Mutating a minibinder against L-fucose mutarotase

The target is L-fucose mutarotase from Protostomia, possibly a single domain of it: MGRLKGIPDALSPDILHLLAVTGHGDQIVLADMNFPTHSLCMGEGRPKEYRADGVSISTLLPAILQLMPLDWYHKWQMAVMEMTPEDQKKSGSNLAPVVEIYRDVANKCEGVTDKSVIIQPIERFAFYEYCKSTFAIIQTGDTTPYANVILTRGVC

We start from this 65-residue minibinder: SERLRELLKEVFDLMEETFPGDPEKEKENRKEFWDDYFEAESEEDLEKILLRYRERYKKELEKLQ

The predicted pose of the binder on its target:
């Protein structure tokens, strides 16, 4: 695809099309390299499978949120996978450090200063089950542990 | 907790058995479940929700037999 003014280079034609066809309340998952994207997308009523090979979530997320609004009518704007109890003990938190990067990016892209996006932690097994109900899963090349994030598409 | 995780797995196993081959009903039912799931304000609330759905799906499966 040729370069476009105002469109981040990280957004492939397929991802641009995905963003254009989603509507209010649709959810998109950005999945790290260990996520079982294909298995969760197999079958009727399952999410559409997209790929962003060689792209990190830290690169893709701000690119998506430059174009796609988050849903402030939903109970949460983003959801992330909780760390396992073992990893929580090691870190002293139930959430991976990368989640604060997501919060900062999302708040900046939404242009908010008097409120913050709500990032919902979801237990690992429940996270996999929830993703079966989303609109699409984008498999990325991100190797960061616990980097998976669900975005709820809002309105402009 | 381990109890909530086991209960959640049981609920989803039952849900899959309750709506086999009907993706639209499965989709509607999953949305209803998750709407309630995220309204829970404590582990106690969540346990009550999971027990309610488990009983509901067990009753639905009995009708299929």
């Amino acid at each position: 695809m040729g370069r476009l003014k105002g469109i981040p280079d990280a957004l492939s034609p397929d991802i641009l099309h995905l963003l254009a066809v989603t509507g209010h309340g649709d959810q998109i998952v950005l999945a790290d390299m260990n996520f079982p994207t294909h298995s969760l997308c197999m079958g009727e009523g399952r999410p559409k499978e997209y790929r962003a090979d060689g792209v990190s979530i830290s690169t893709l997320l701000p690119a998506i949120l430059q174009l796609m609004p988050l849903d402030w009518y939903h109970k949460w704007q983003m959801a992330v996978m909780e760390m396992t109890p073992e990893d929580q003990k090691k870190s002293g938190s139930n959430l991976a450090p990368v989640v604060e990067i997501y919060r900062d990016v999302a708040n900046k892209c939404e242009g908010v200063t008097d409120k913050s996006v709500i990032i919902q932690p979801i237990e690992r097994f429940a996270f996999y089950e929830y993703c079966k109900s989303t609109f699409a899963i984008i498999q990325t090349g991100d190797t960061t542990p616990y980097a998976n994030v669900i975005l709820t598409r809002g309105v402009c | 907790s381990e109890r909530l995780r086991e209960l959640l797995k049981e609920v989803f196993d039952l849900m899959e058995e309750t709506f086999p081959g009907d993706p639209e009903k499965e989709k509607e039912n999953r949305k209803e479940f998750w709407d309630d799931y995220f309204e829970a304000e404590s582990e106690e609330d969540l346990e009550k929700i999971l027990l309610r759905y488990r009983e509901r799906y067990k009753k639905e499966l009995e009708k299929l037999q």

Every structure and every change in binding here is a computational prediction rather than a measurement.

1. If we give the binder R5→M and K9→Q, both in helix 1, it is predicted to bind about as strongly as before. Methionine rests against target E123, which the arginine only grazes, while glutamine gives up the lysine's contact with target F125. The gain and loss may cancel, and we keep the starting design.

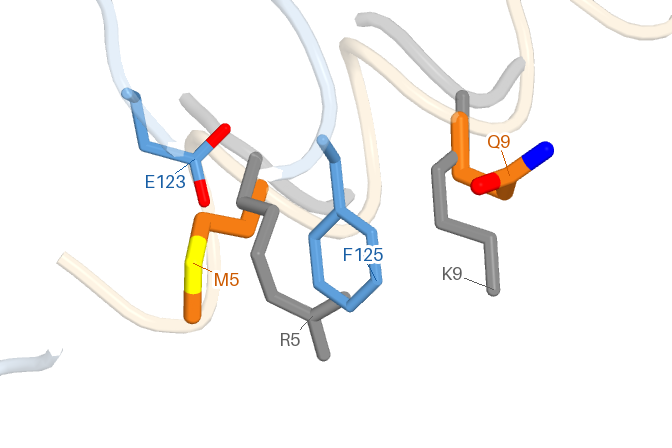
R5→M and K9→Q near target E123 and F125, with old side chains gray, new ones orange and target residues blue. Throughout, dashed lines are the polar contacts of just the one model drawn; the description keeps to bonds found in a majority of the models.

2. With R56→K and E62→A in helix 3, modelled binding outperforms the starting design. Neither position holds a contact with the target, before or after. Binder R30 now packs against target K132, but the contacts offer no direct explanation for the gain. We carry both mutations forward.

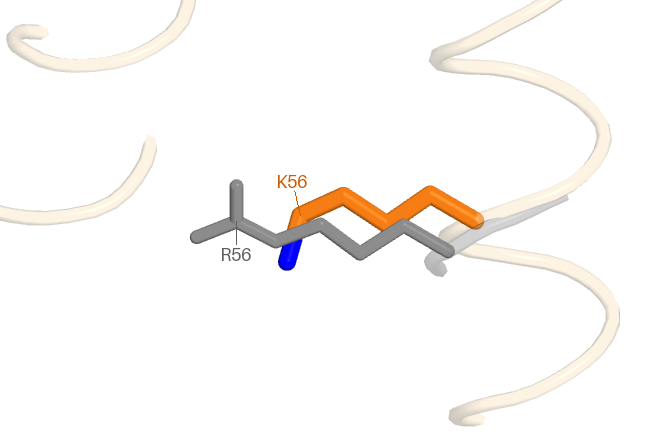
R56→K, with no target residue near enough to draw.

3. The variant with L8→A in helix 1 and E26→L in helix 2 shows reduced predicted binding. Alanine loses the leucine's packing on target F125 and A126, and position 26 no longer brushes target R46. Binder E16 pairs with that arginine, while binder R30 loses its salt bridge to target E129. Lost hydrophobic contact and rearranged charges could both contribute, and we keep neither mutation.

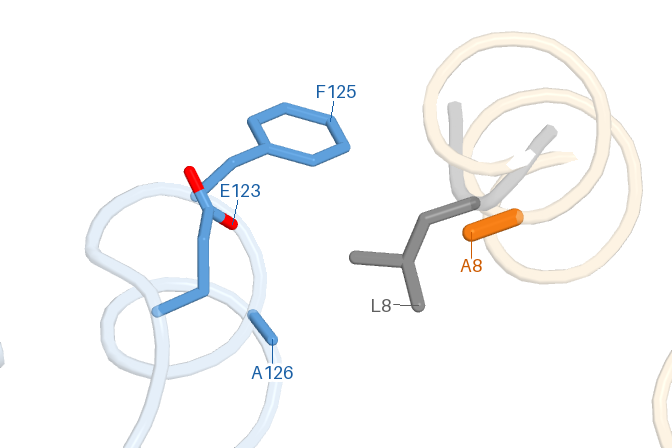
L8→A beside target E123, F125 and A126.

4. R30→E with Y37→Q, both in helix 2, is likely a large setback for computed binding. The arginine forms a salt bridge with target E129, hydrogen bonds to its backbone and lies against target K132. Glutamate, whose charge should repel E129, manages only a hydrogen bond to target S133. Glutamine loses the tyrosine's contact with target A126, and the binder shifts. We discard both.

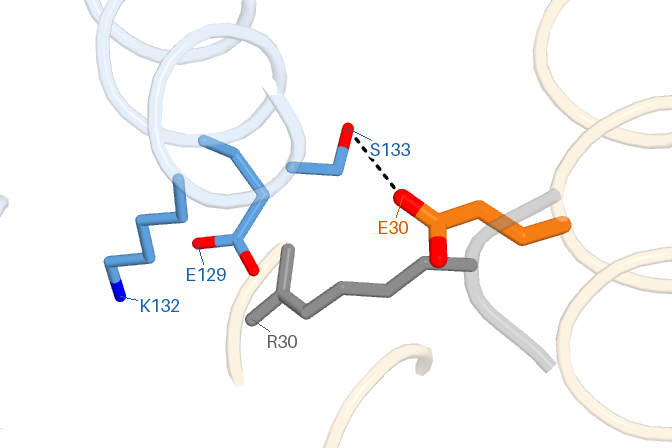
R30→E with target E129, K132 and S133.

5. R5→T with E26→K is expected to leave the binder less able to bind than the best design so far. Threonine escapes the like charge of target R124 but hardly reaches the surface. The lysine settles against target E44, and binder E16 again pairs with target R46 as binder R30 loses its bridge to target E129. The new contacts apparently do not compensate, so we move on without them.

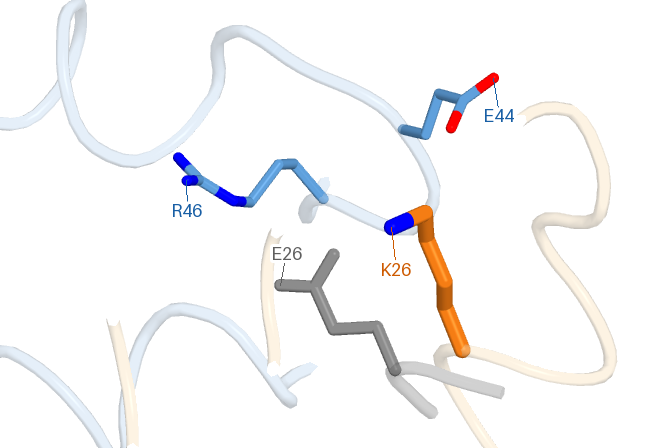
E26→K near target E44 and R46.

6. With K9→L and Y37→G, predicted affinity seems far lower than that of the best design so far. The original residues lie against target F125 and A126, respectively, and the variant cannot be placed reliably. Glycine removes an aromatic ring and tends to destabilize helices, a plausible cause, though we cannot separate it from the leucine. Neither stays.

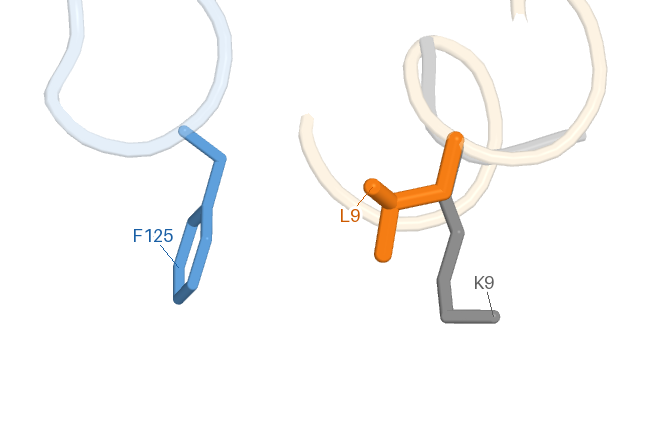
K9→L beside target F125.

7. If we introduce E26→K and F38→L in helix 2, the binder is predicted to bind less strongly. F38 nestles among target W76, Q120, I122 and Y130, a largely hydrophobic patch suited to an aromatic ring, and the smaller leucine no longer reaches Q120. K26 again meets target E44, and the bridge from binder R30 to target E129 disappears. Either mutation could be responsible, and we drop both.

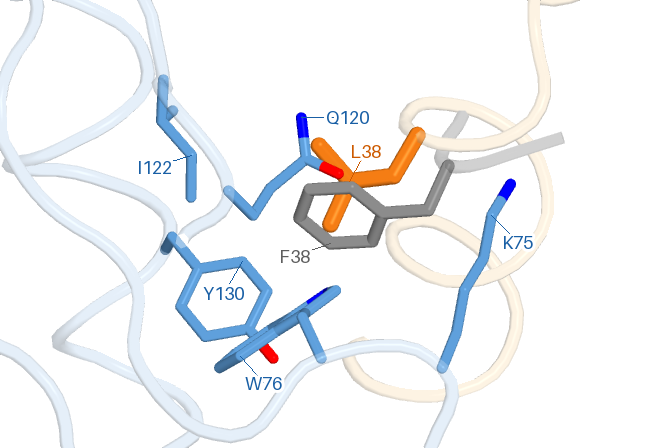
F38→L among target K75, W76, Q120, I122 and Y130.

8. With Y37→I and E39→R in helix 2, computed binding falls far below that of the best design so far. No trustworthy pose emerges, so we reason from the old contacts. E39 forms a salt bridge with target K75, which arginine would be expected to repel, and branched isoleucine may fit poorly where the flat tyrosine covers target A126. We retain Y37 and E39.

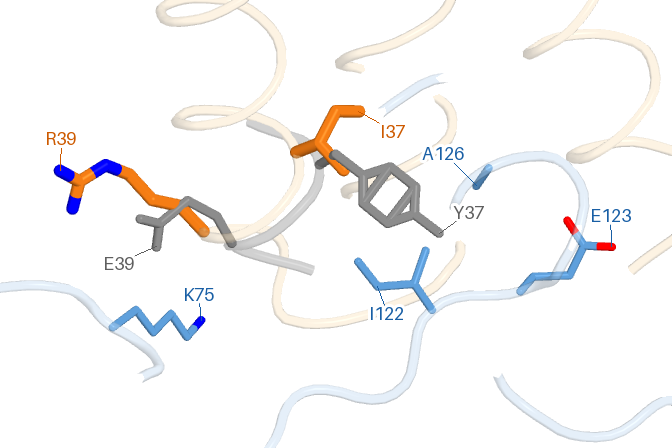
E39→R and Y37→I with target K75, I122, E123 and A126.

9. The variant with L8→M and E16→W in helix 1 shows essentially unchanged predicted binding. Methionine keeps contact with target F125 but loses A126. Tryptophan replaces a like-charge encounter with target E129 by a hydrogen bond and leans on target R46 and K132. Binder R30, meanwhile, exchanges its salt bridge for a hydrogen bond to target S133. These trades appear to balance, and we leave the design as it is.

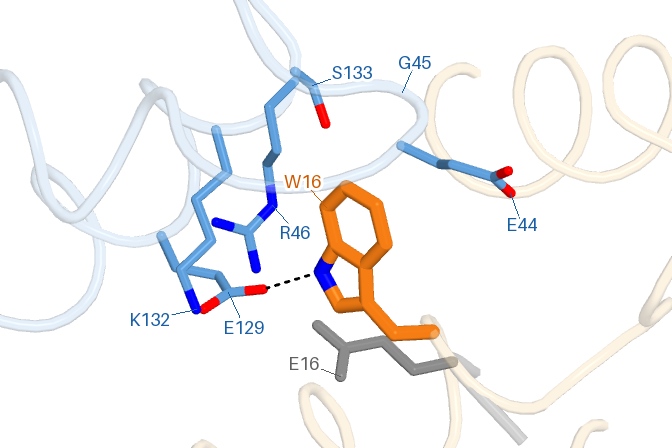
E16→W near target R46, E129 and K132, with the old binder laid onto the new pose.

10. K9→Y with W34→I is likely a major step backward in modelled binding. W34, in helix 2, spreads over target A126, E129 and Y130, while K9 touches target F125. The variant has no dependable placement. Isoleucine may be a poor substitute for a broad ring against this target helix, although the tyrosine could also contribute. We take neither.

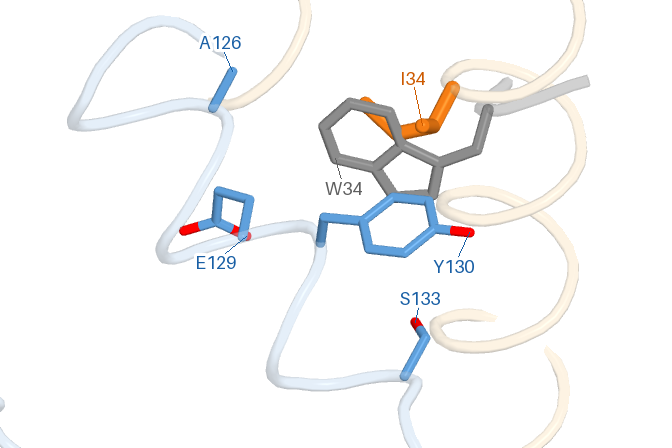
W34→I facing target A126, E129, Y130 and S133.

11. E26→K with F38→I is expected to leave the binder much less able to bind. Isoleucine keeps target Q120 and I122 but loses the aromatic partners W76 and Y130. The pose moves, and binder K9 leaves target F125. Variant 7 has the same K26 against target E44 and suffers less, which suggests that isoleucine, branched near the backbone, fits position 38 worse than leucine does. We set this pair aside.

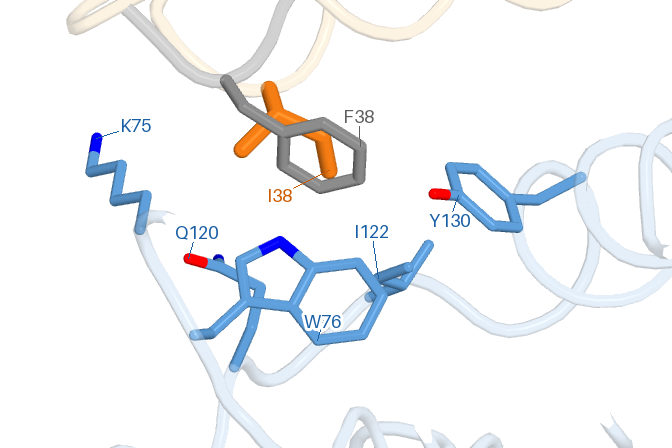
F38→I among target K75, W76, Q120, I122 and Y130.

12. With R30→Y alone, computed affinity appears far lower than that of the best design so far. Tyrosine makes no lasting contact, so the salt bridge and backbone hydrogen bond to target E129 go, along with the packing on target K132. Here we can assign the loss to one position. Arginine's reach and positive charge probably matter more than its awkward proximity to that lysine, and we keep it.

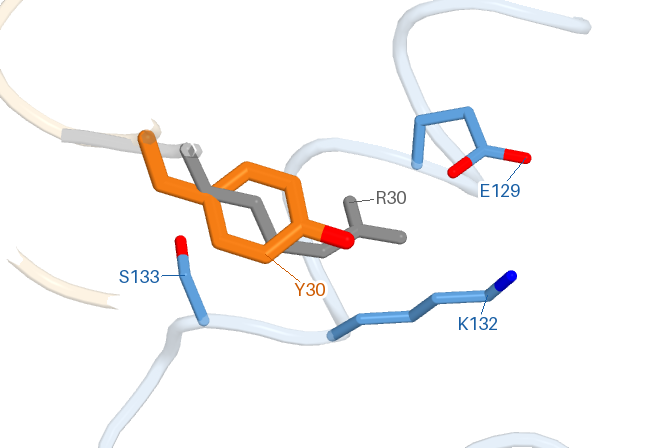
R30→Y with target E129, K132 and S133.

13. If we make E17→K in helix 1 and D22→N in the following loop, the binder is predicted to bind more strongly. Neither position engages the target in either form, so contacts do not explain this. The mutations make an acidic binder less negative, which might help its fold or its long-range electrostatics. Both join the best design so far.

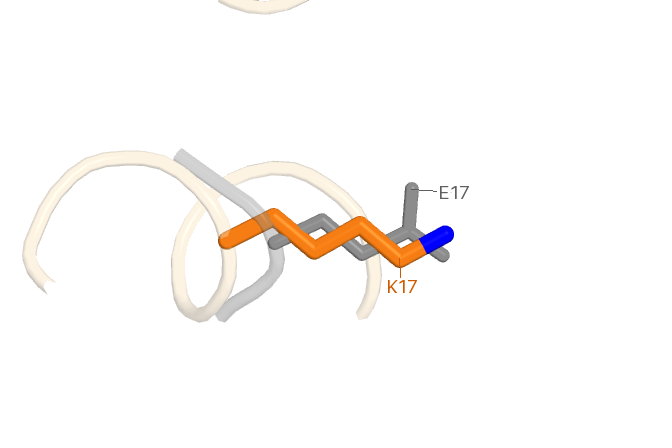
E17→K, with no target residue close enough to show.

14. With W34→F alone, modelled binding surpasses that of the best design so far. Phenylalanine covers the same target residues, A126, E129 and Y130, while the helix 1 contacts adjust. Binder F12 gains target A126, binder R5 gains target F125, and binder L8 moves from those residues to target E123. The smaller ring may let its neighbors settle better while preserving aromatic packing. We adopt it.

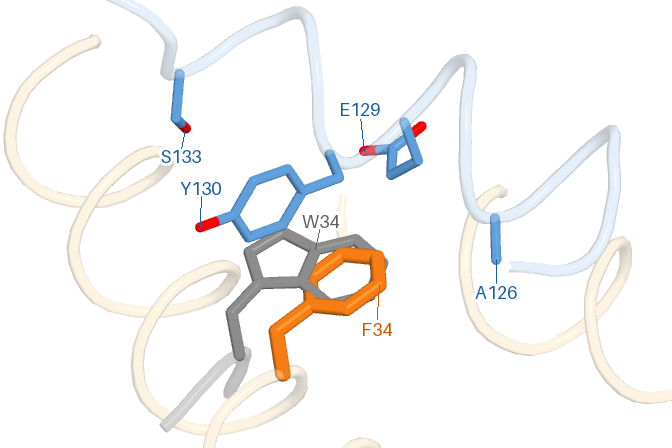
W34→F facing target A126, E129, Y130 and S133.

15. The variant with R5→E and K9→E shows about the same predicted binding. Both glutamates still lie against target F125, suggesting that this contact depends more on side-chain carbons than on charge. Position 5 also reaches target P85, but swaps one like-charged neighbor, target R124, for another, E123. We keep R5 and K9.

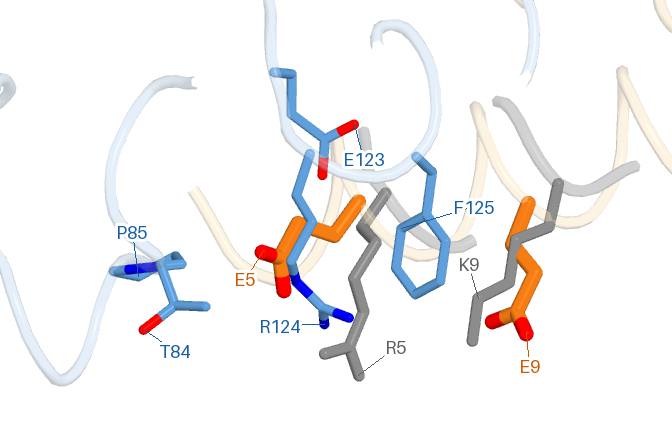
R5→E and K9→E near target P85, E123, R124 and F125.

16. R30→Y with F34→N is likely a severe setback for predicted binding, and no convincing complex forms in the model. We already know that tyrosine at position 30 is costly alone. Small, polar asparagine also removes the ring that covers target A126, E129 and Y130, though we cannot tell how much that adds. Neither is carried forward.

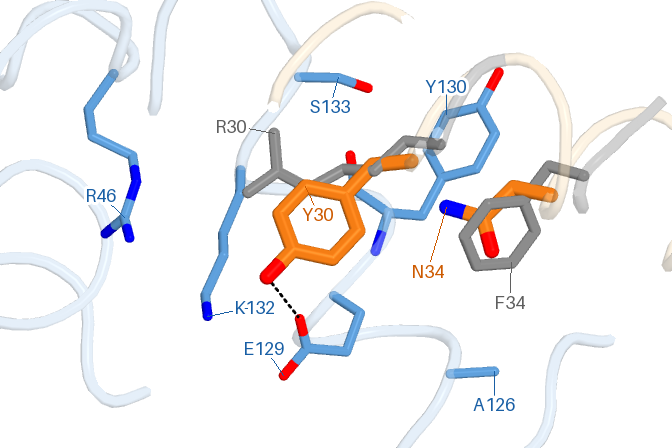
R30→Y and F34→N with target R46, A126, E129, Y130, K132 and S133.

17. With F12→Y and Y37→F, predicted affinity seems far lower than that of the best design so far, and the pose is uncertain. One mutation adds a hydroxyl where F12, in helix 1, presses on target A126 and E129, perhaps crowding that spot. The other removes the hydroxyl from Y37, which hydrogen bonds to the backbone of target E123 and rests on target I122 and A126. Either could explain the loss, and we reject both.

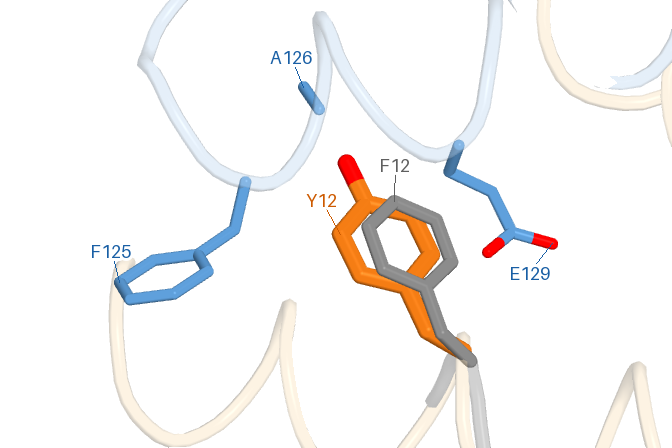
F12→Y beside target F125, A126 and E129.

The best design overall is variant 14, which carries E17→K, D22→N, W34→F, R56→K and E62→A. It is predicted to bind far better than the starting design, with a confidently modelled interface.

Its sequence is: SERLRELLKEVFDLMEKTFPGNPEKEKENRKEFFDDYFEAESEEDLEKILLRYREKYKKELAKLQ

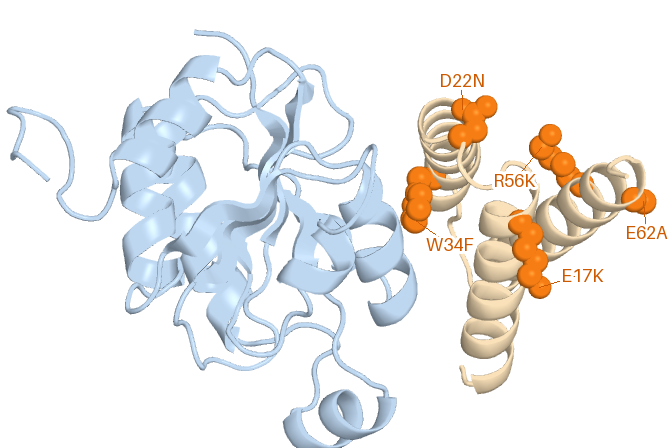
The final complex, with the target pale blue, the binder pale orange and side chains that differ from the start as orange spheres.

So what does this target want? The predictions favor aromatic side chains laid along the target helix from R124 to S133 and the patch beside it, mostly from binder helix 2. At position 34, against target A126, E129 and Y130, phenylalanine does better than tryptophan. At position 30, arginine pairs with target E129, hydrogen bonds to S133 and does far better than tyrosine. Single mutations support both preferences.

Paired mutations give less certain support for binder F38 against target W76, I122 and Y130, binder Y37 reaching the backbone of target E123, binder F12 over target A126, and an acidic residue 39 opposite target K75. Binder positions 5 and 9 tolerate long side chains of either charge, and the retained mutations outside the interface help for reasons the contacts leave open.

The predictions disfavor variants that replace the central rings with small or aliphatic residues, reverse the charge at binder position 30 or 39, or replace binder E26, although each of these is tested only alongside another mutation. Even exchanging phenylalanine and tyrosine at positions 12 and 37 together is predicted to be costly, so the choice of ring appears to matter as well as its presence.